Nanobody designs against a Campylobacter NifU C-terminal domain protein

The target was a NIF system FeS cluster assembly NifU C-terminal domain-containing protein from an unclassified Campylobacter.

Target sequence: MLPFSDEELIEPAKASLAKNLYILERDGGGLEFLGVKNGVVYIKLIGACSGCVASHTTLKYALEKNLKIDIHPDLTLINLNGGKDEFAKL

Starting nanobody, numbered sequentially along the chain: QVQLQESGGGLVQAGGSLRLSCAASGRTSSLNYMGWFRKAPGKEREFVAAILWSNGRTYYADSVKGRFAFSRDNAKNTVYLQMNSLKPEDTAVYYCVATLPKGGLLIIEDDIDYWGQGTQVTVSS

The predicted pose of the binder on its target:
């Protein structure tokens, strides 16, 4: 059970993602932070190239692992290809 | 303080091109990135493109990759968005944005420090 509200998780999630951006930068990537809902951090991956070995699944796992370490083991991370429009429907 | 002024919007037929400009003034030496967002009717505001200030690397939303090209003229503190092969779904108000240092490319709409007033782009079918 997460001891934090979604609003309380926003700044810690941003900080963890910012700290771990180097994982994406090697492949010419970045990310957009969409928000937190029901203990899930939602992002949209940006700039991933077609020739990159790291898939969205691999990047999701790496960022999620760091969220669990930095904040709480019950946090999860989802990449929404539909971005903010998809997040708004959740 | 940084001020952003967009220009270059207008009406264009599908398949056409436009070039947006954004002139930055004020204390621009320490920006993290400059970029573009757009707001279309009935949709949330969405990321379009960014250029990292430290190294000039460019990033694009998948919807515009291969069609839009972002560039920078350091001498004029101006960035440009060349928009080619325009489609009706590119119709939106385009906003120039800039943000202070936060490391790498992490796009957080709510944390963007500076917004332009927007320029309308309309793509007719």

All structures, and all verdicts on whether a mutation helped, hurt or preserved binding, were computed rather than measured.

The first design was R57Y/I107T. The nanobody's R57, in CDR2, rested against target G28, while I107, in CDR3, made backbone hydrogen bonds with target L31 and F33 and touched E32 and I46. The design scored far below the start and had no reliable docked structure. Threonine may have covered the target strand less well than isoleucine, though either mutation could have been responsible.

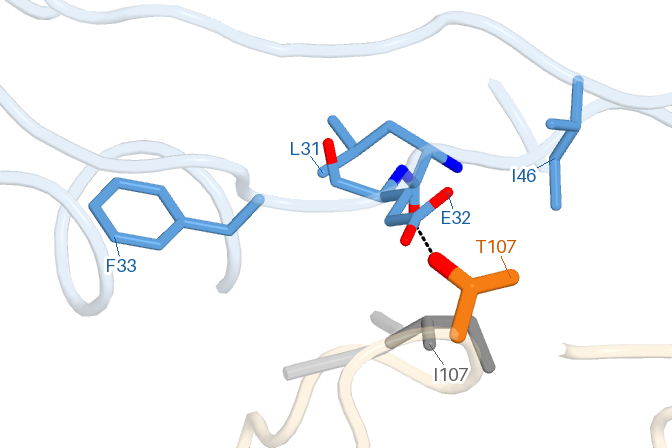
I107T near target L31, E32, F33 and I46, with the old side chain gray, the new one orange and target residues blue. Each close-up shows one of several predicted models, with close polar atoms joined by dashes; the text follows the consensus of the predictions, so the two can differ.

T99D/L100K/D111E altered three CDR3 positions. T99 and L100 had no lasting target contact, and D111 formed a salt bridge with target K14, close to the like-charged E11. Predicted affinity rose, and this became the best design so far. E111 kept the bridge and also lay against K14, while D99 and K100 stayed off the target. Glutamate's longer reach may have helped, but its share could not be separated.

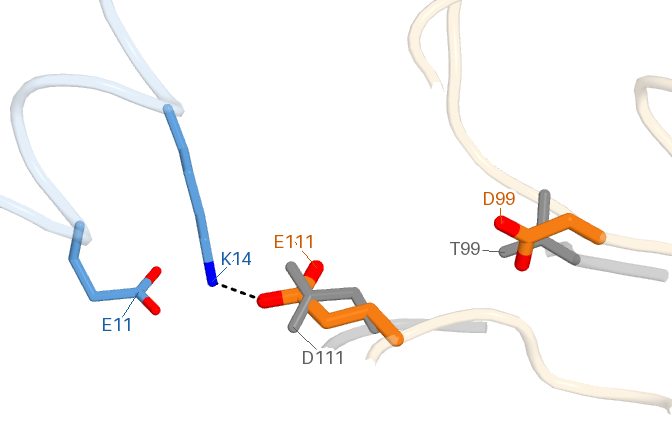
D111E and T99D with target E11 and K14.

L106I/I108L swapped two CDR3 side chains for their isomers. L106 had touched target A18, L21 and L31, and I108 had touched K14 and F33. This design was predicted to bind more weakly and was dropped. The contacts did not explain why: both positions kept their partners, I106 added target L17, and nanobody D110 gained a salt bridge to K14.

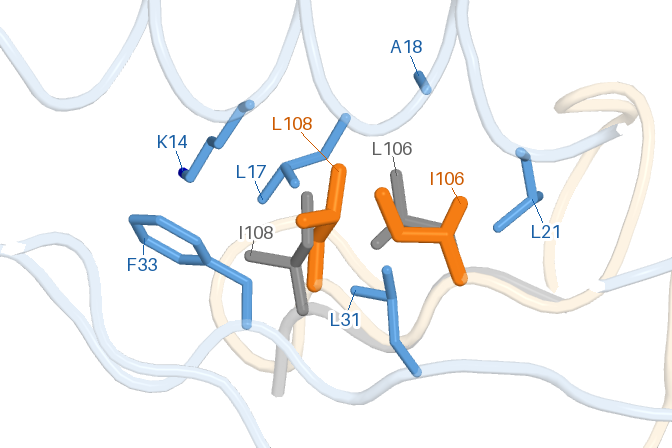
L106I and I108L among target K14, L17, A18, L21, L31 and F33.

K102R/L106Y replaced a CDR3 lysine with no stable target contact and the leucine lying on target A18, L21 and L31. The pair was predicted to be advantageous and was carried forward. R102 only grazed target L21. Y106 kept the leucine's partners, extended to K14 and L17, and hydrogen-bonded to the K14 backbone. A ring with a polar tip plausibly suited this largely nonpolar patch between helix and strand.

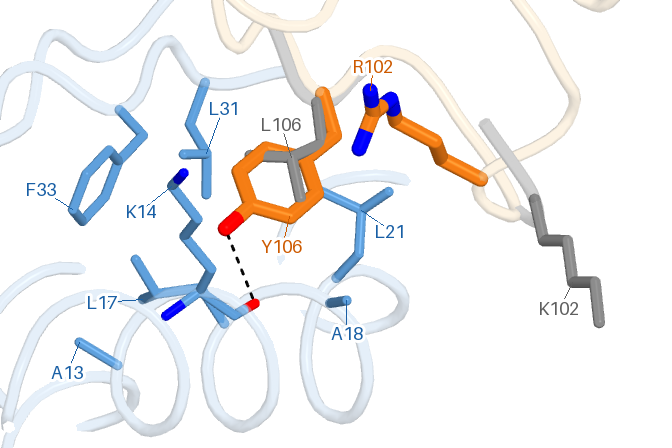
L106Y and K102R with target K14, L17, A18, L21 and L31.

L105F/Y106L removed that tyrosine and enlarged L105, which touched target I46 and shared a backbone hydrogen bond with L31. Predicted affinity fell relative to the best design so far. F105 kept those contacts and added target G30, but L106 lost K14 and L17, including the hydrogen bond. That loss was a likely cause, although the phenylalanine may have contributed.

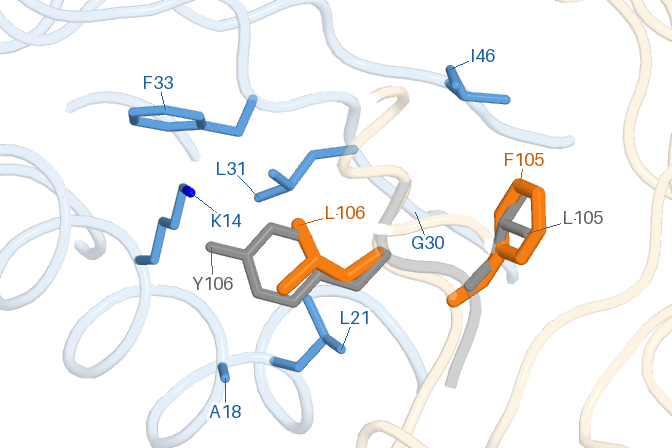
Y106L and L105F with target K14, A18, L21, G30, L31 and I46.

G104A/Y106L paired the same replacement of the tyrosine with a methyl group at G104, a CDR3 residue that just brushed target L21 and E25. It scored below the best design so far. A104 sat more closely against both and made a backbone hydrogen bond to E25, while L106 again reached only A18, L21 and L31. Two setbacks sharing Y106L supported a role for the tyrosine without isolating it.

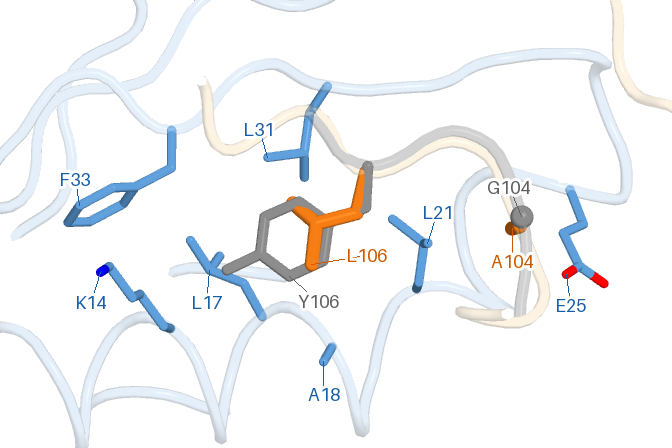
Y106L and G104A with target K14, L17, A18, L21, E25 and L31.

Y59D/G104Q changed the CDR2 tyrosine lying over target G29 and I46, along with the glycine beside L21 and E25. The combination was predicted to be very damaging, and no dependable complex emerged. Glycine-rich surfaces expose flat backbone that a ring can cover, so a short, charged aspartate was probably a poor substitute. Glutamine may also have strained the CDR3 loop.

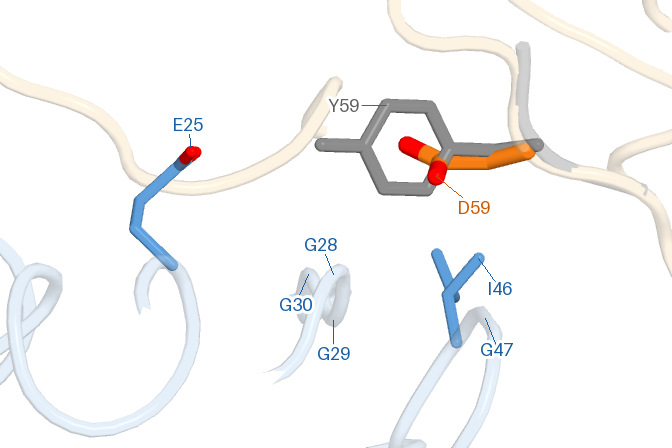
Y59D overlaid on the earlier design's pose, near target G28, G29, G30 and I46.

In Y59N/I107F, the same tyrosine was exchanged together with the isoleucine that paired with the backbone of target L31 and F33 and touched E32. Predicted affinity fell sharply, and the nanobody could not be placed with confidence. A neutral residue at 59 still lacked the ring, and phenylalanine at 107 may have disturbed the strand pairing.

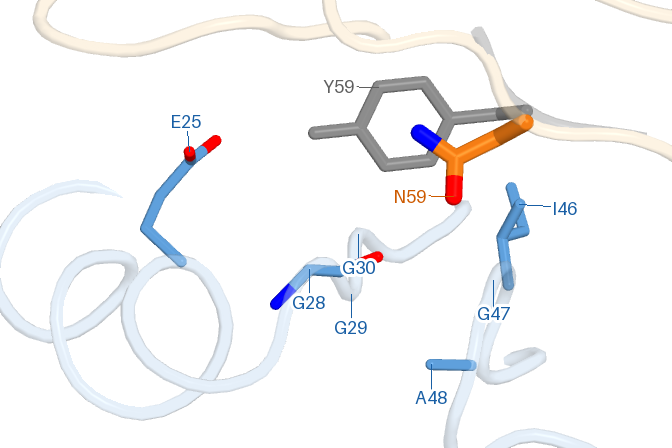
Y59N overlaid on the earlier design's pose, near target G28, G29, G30 and I46.

G104W/I107E put tryptophan at the glycine next to target L21 and E25, and glutamate at the isoleucine on the L31 to F33 strand. The design scored far below the best so far, with its binding mode unresolved. E107 would have brought negative charge beside target E32, and W104 may have been too bulky for its place.

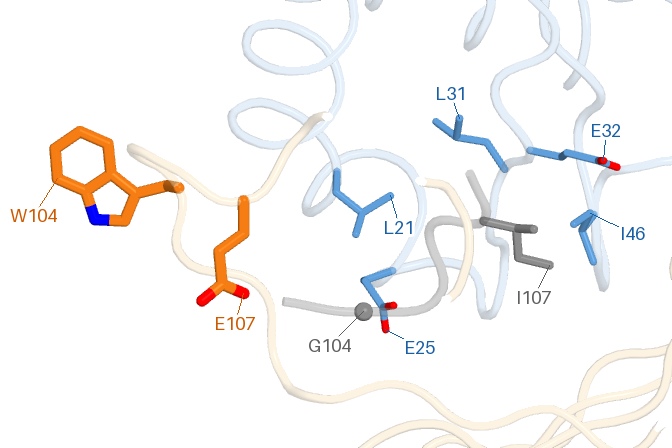
G104W and I107E overlaid on the earlier design's pose, with target L21, E25, L31, E32 and I46.

L105T/Y106W changed the leucine touching target L31 and I46 and the tyrosine spanning K14, L17, A18, L21 and L31. It was predicted to bind much more weakly and gave no trustworthy pose. Threonine offered less nonpolar surface, and tryptophan, though aromatic, was larger than tyrosine and lacked its hydroxyl. Either could have unsettled the loop.

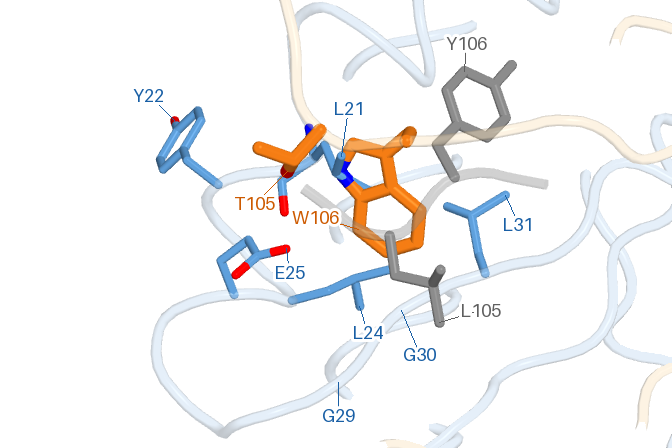
Y106W and L105T overlaid on the earlier design's pose, near target L21, E25, G30 and L31.

I108W/E111A replaced the isoleucine against target K14 and F33 and the glutamate salt-bridged to K14. Predicted affinity dropped steeply, leaving the docking uncertain. Alanine could not pair with the lysine's charge, and tryptophan may have crowded the same site.

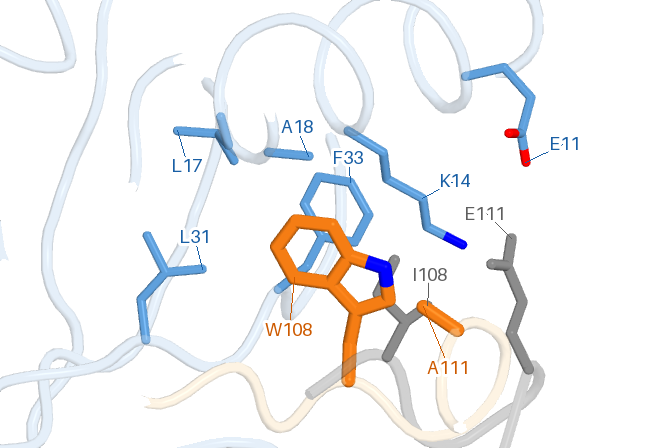
I108W and E111A with target E11, K14 and F33.

Next came R57T/I107M. R57 now hydrogen-bonded to the backbone of target E25 as well as touching G28, and I107 lay along L31, E32 and F33. These mutations were predicted to be highly damaging, and no convincing complex was obtained. Threonine probably could not reach E25, while flexible methionine lacked the beta branching that favors a strand conformation.

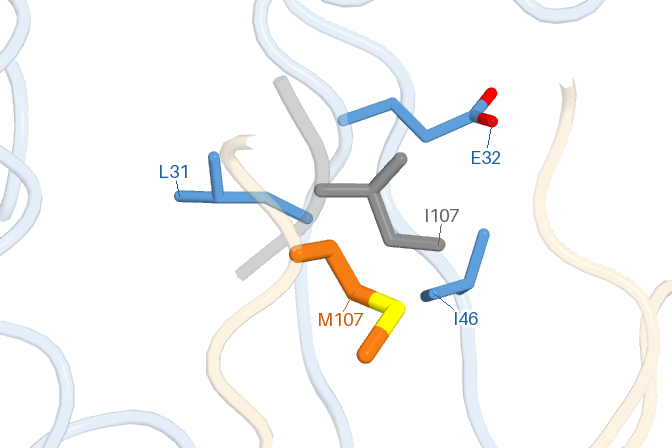
I107M beside target L31, E32 and I46.

G104Q/L105F enlarged both the glycine near target L21 and E25 and the leucine contacting L31 and I46. It scored far below the best design so far. Q104 leaned on L21 and F105 added G30, but the nanobody's Y106 lost its packing against target K14 and picked up F33. The extra bulk may have shifted the loop, although these modest contact changes hardly accounted for so large a drop.

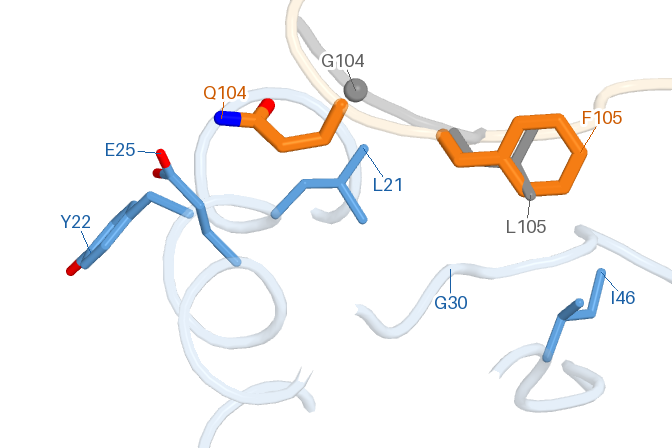
L105F and G104Q with target L21, E25, G30 and I46.

N32D/Y33F changed two CDR1 residues, neither in sustained contact with the target. The design was predicted to bind more tightly and became the best so far. Neither new residue engaged the target, and nanobody Y59 lost its contact with target I46, so the contacts did not explain the gain. An indirect effect on loop shape was possible.

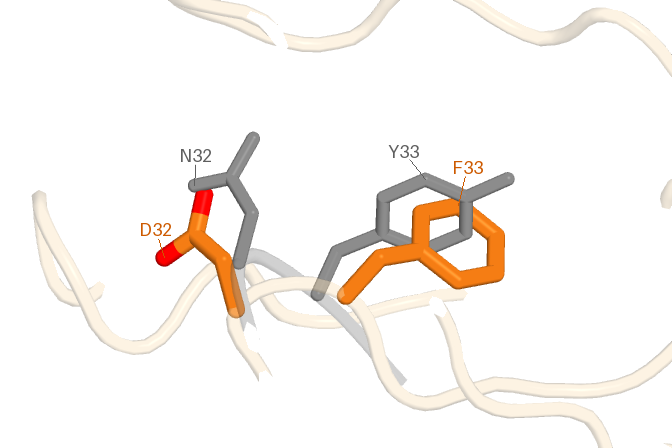
N32D and Y33F, with no target residue close enough to be drawn.

G104D/L105K placed charges at the glycine skirting target L21 and E25 and at the leucine now touching G30, L31 and I46. Predicted affinity fell a long way, with no credible placement of the nanobody. Aspartate could have been repelled by target E25, and lysine was likely a poor match for the nonpolar I46.

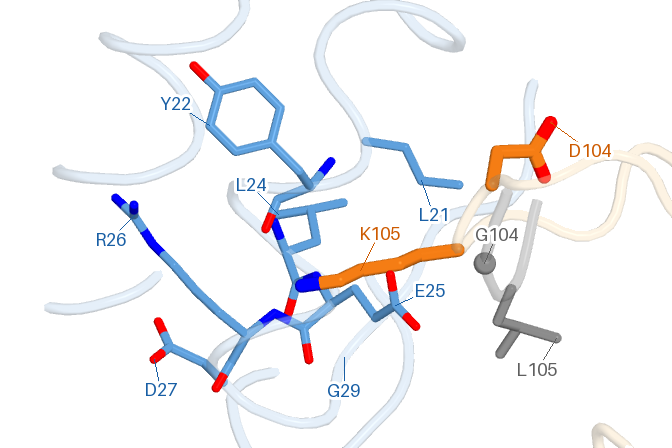
L105K and G104D overlaid on the earlier design's pose, near target L21, E25, D27 and G29.

R57I/Y59M made aliphatic replacements for the arginine contacting target E25 and G28 and the tyrosine on G29. The result was predicted to bind far more weakly. I57 still touched G28 and M59 reached G29 and G47, but the hydrogen bond to E25 was gone, and nanobody L105 lost target G30. Nonpolar contact alone apparently could not replace the arginine's bond and the flat ring.

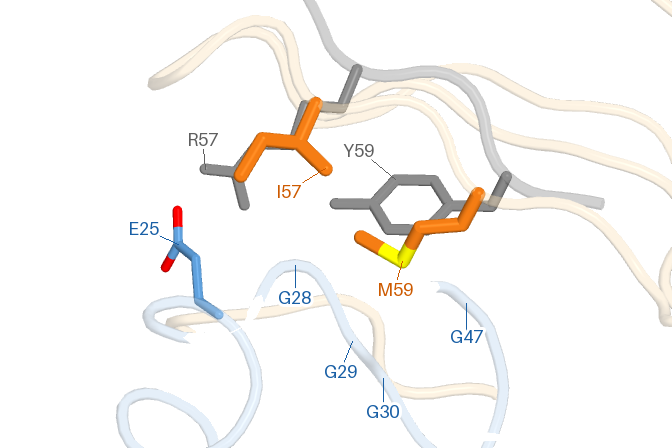
Y59M and R57I with target E25, G28, G29, G30 and G47.

N55R/E111D changed a CDR2 asparagine hydrogen-bonded to target E25 and shortened the glutamate paired with K14. The pair was predicted to be tolerated, scoring about level with the best design so far, which was retained. R55 formed a salt bridge with E25, and D111 kept the one with K14. Both sites seemed to accept another complementary side chain, though opposing effects could have cancelled.

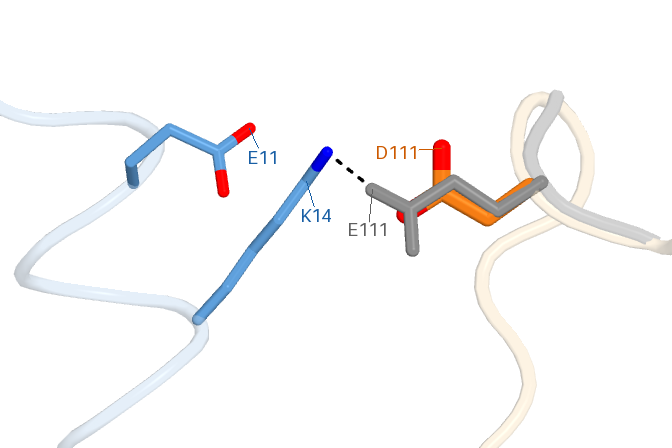
E111D with target E11 and K14.

N55L/G104R/I107A altered the asparagine bonded to target E25, the glycine near L21 and E25, and the isoleucine along L31 to F33 that also touched I46. It scored far below the best design so far and yielded no reliable structure of the complex. Leucine could not hydrogen-bond to E25, alanine would have left E32 and I46 less covered, and arginine may not have fitted the loop.

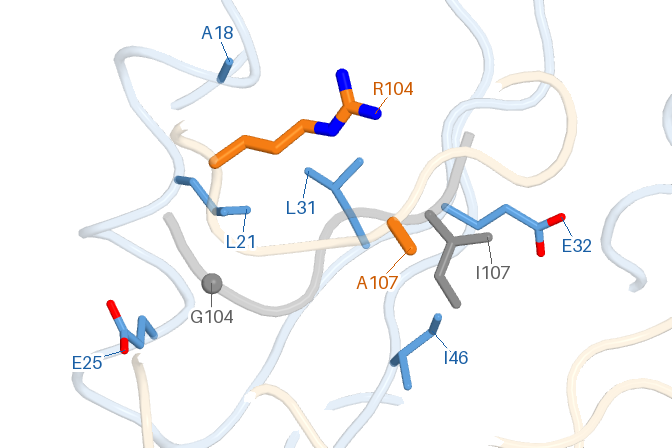
I107A and G104R overlaid on the earlier design's pose, with target L21, E25, L31, E32 and I46.

The best design overall combined N32D/Y33F, T99D/L100K/D111E and K102R/L106Y. It scored far above the start and had a confidently predicted interface.

Final sequence: QVQLQESGGGLVQAGGSLRLSCAASGRTSSLDFMGWFRKAPGKEREFVAAILWSNGRTYYADSVKGRFAFSRDNAKNTVYLQMNSLKPEDTAVYYCVADKPRGGLYIIEDEIDYWGQGTQVTVSS

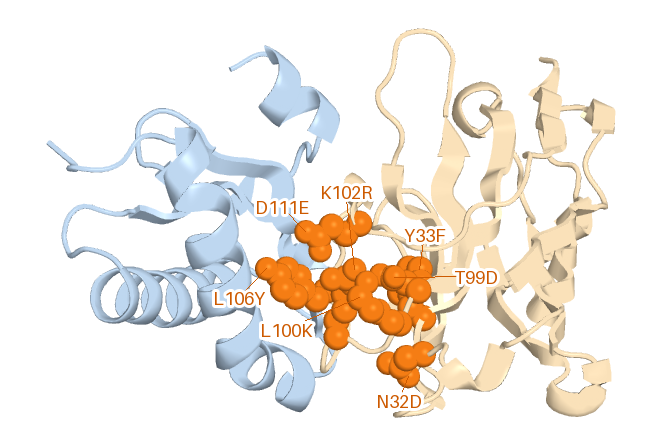
The final complex, with the target pale blue, the nanobody pale orange and side chains that differ from the start as orange spheres.

Overall, the predictions favored a CDR3 that paired its backbone with target L31 and F33 through L105 and I107, both with branched nonpolar side chains. They favored tyrosine at 106, covering the helical patch and bonding to the target K14 backbone, with isoleucine at 108 and an acid at 111 also meeting K14. In CDR2, they favored a hydrogen-bond donor at 55 and arginine at 57 facing target E25, and tyrosine at 59 over G29. Nanobody E44 and E109 formed salt bridges with target K84, and framework F47 touched target I46, but these positions were never varied.

The changes to avoid were any side chain at 104, polar or bulky replacements at 105 and 107, shrinking 107, tryptophan at 106 or 108, and loss of R57, Y59 or the acid at 111. Every design containing one of these scored lower, but mutations always came in groups, so each individual preference remained an inference.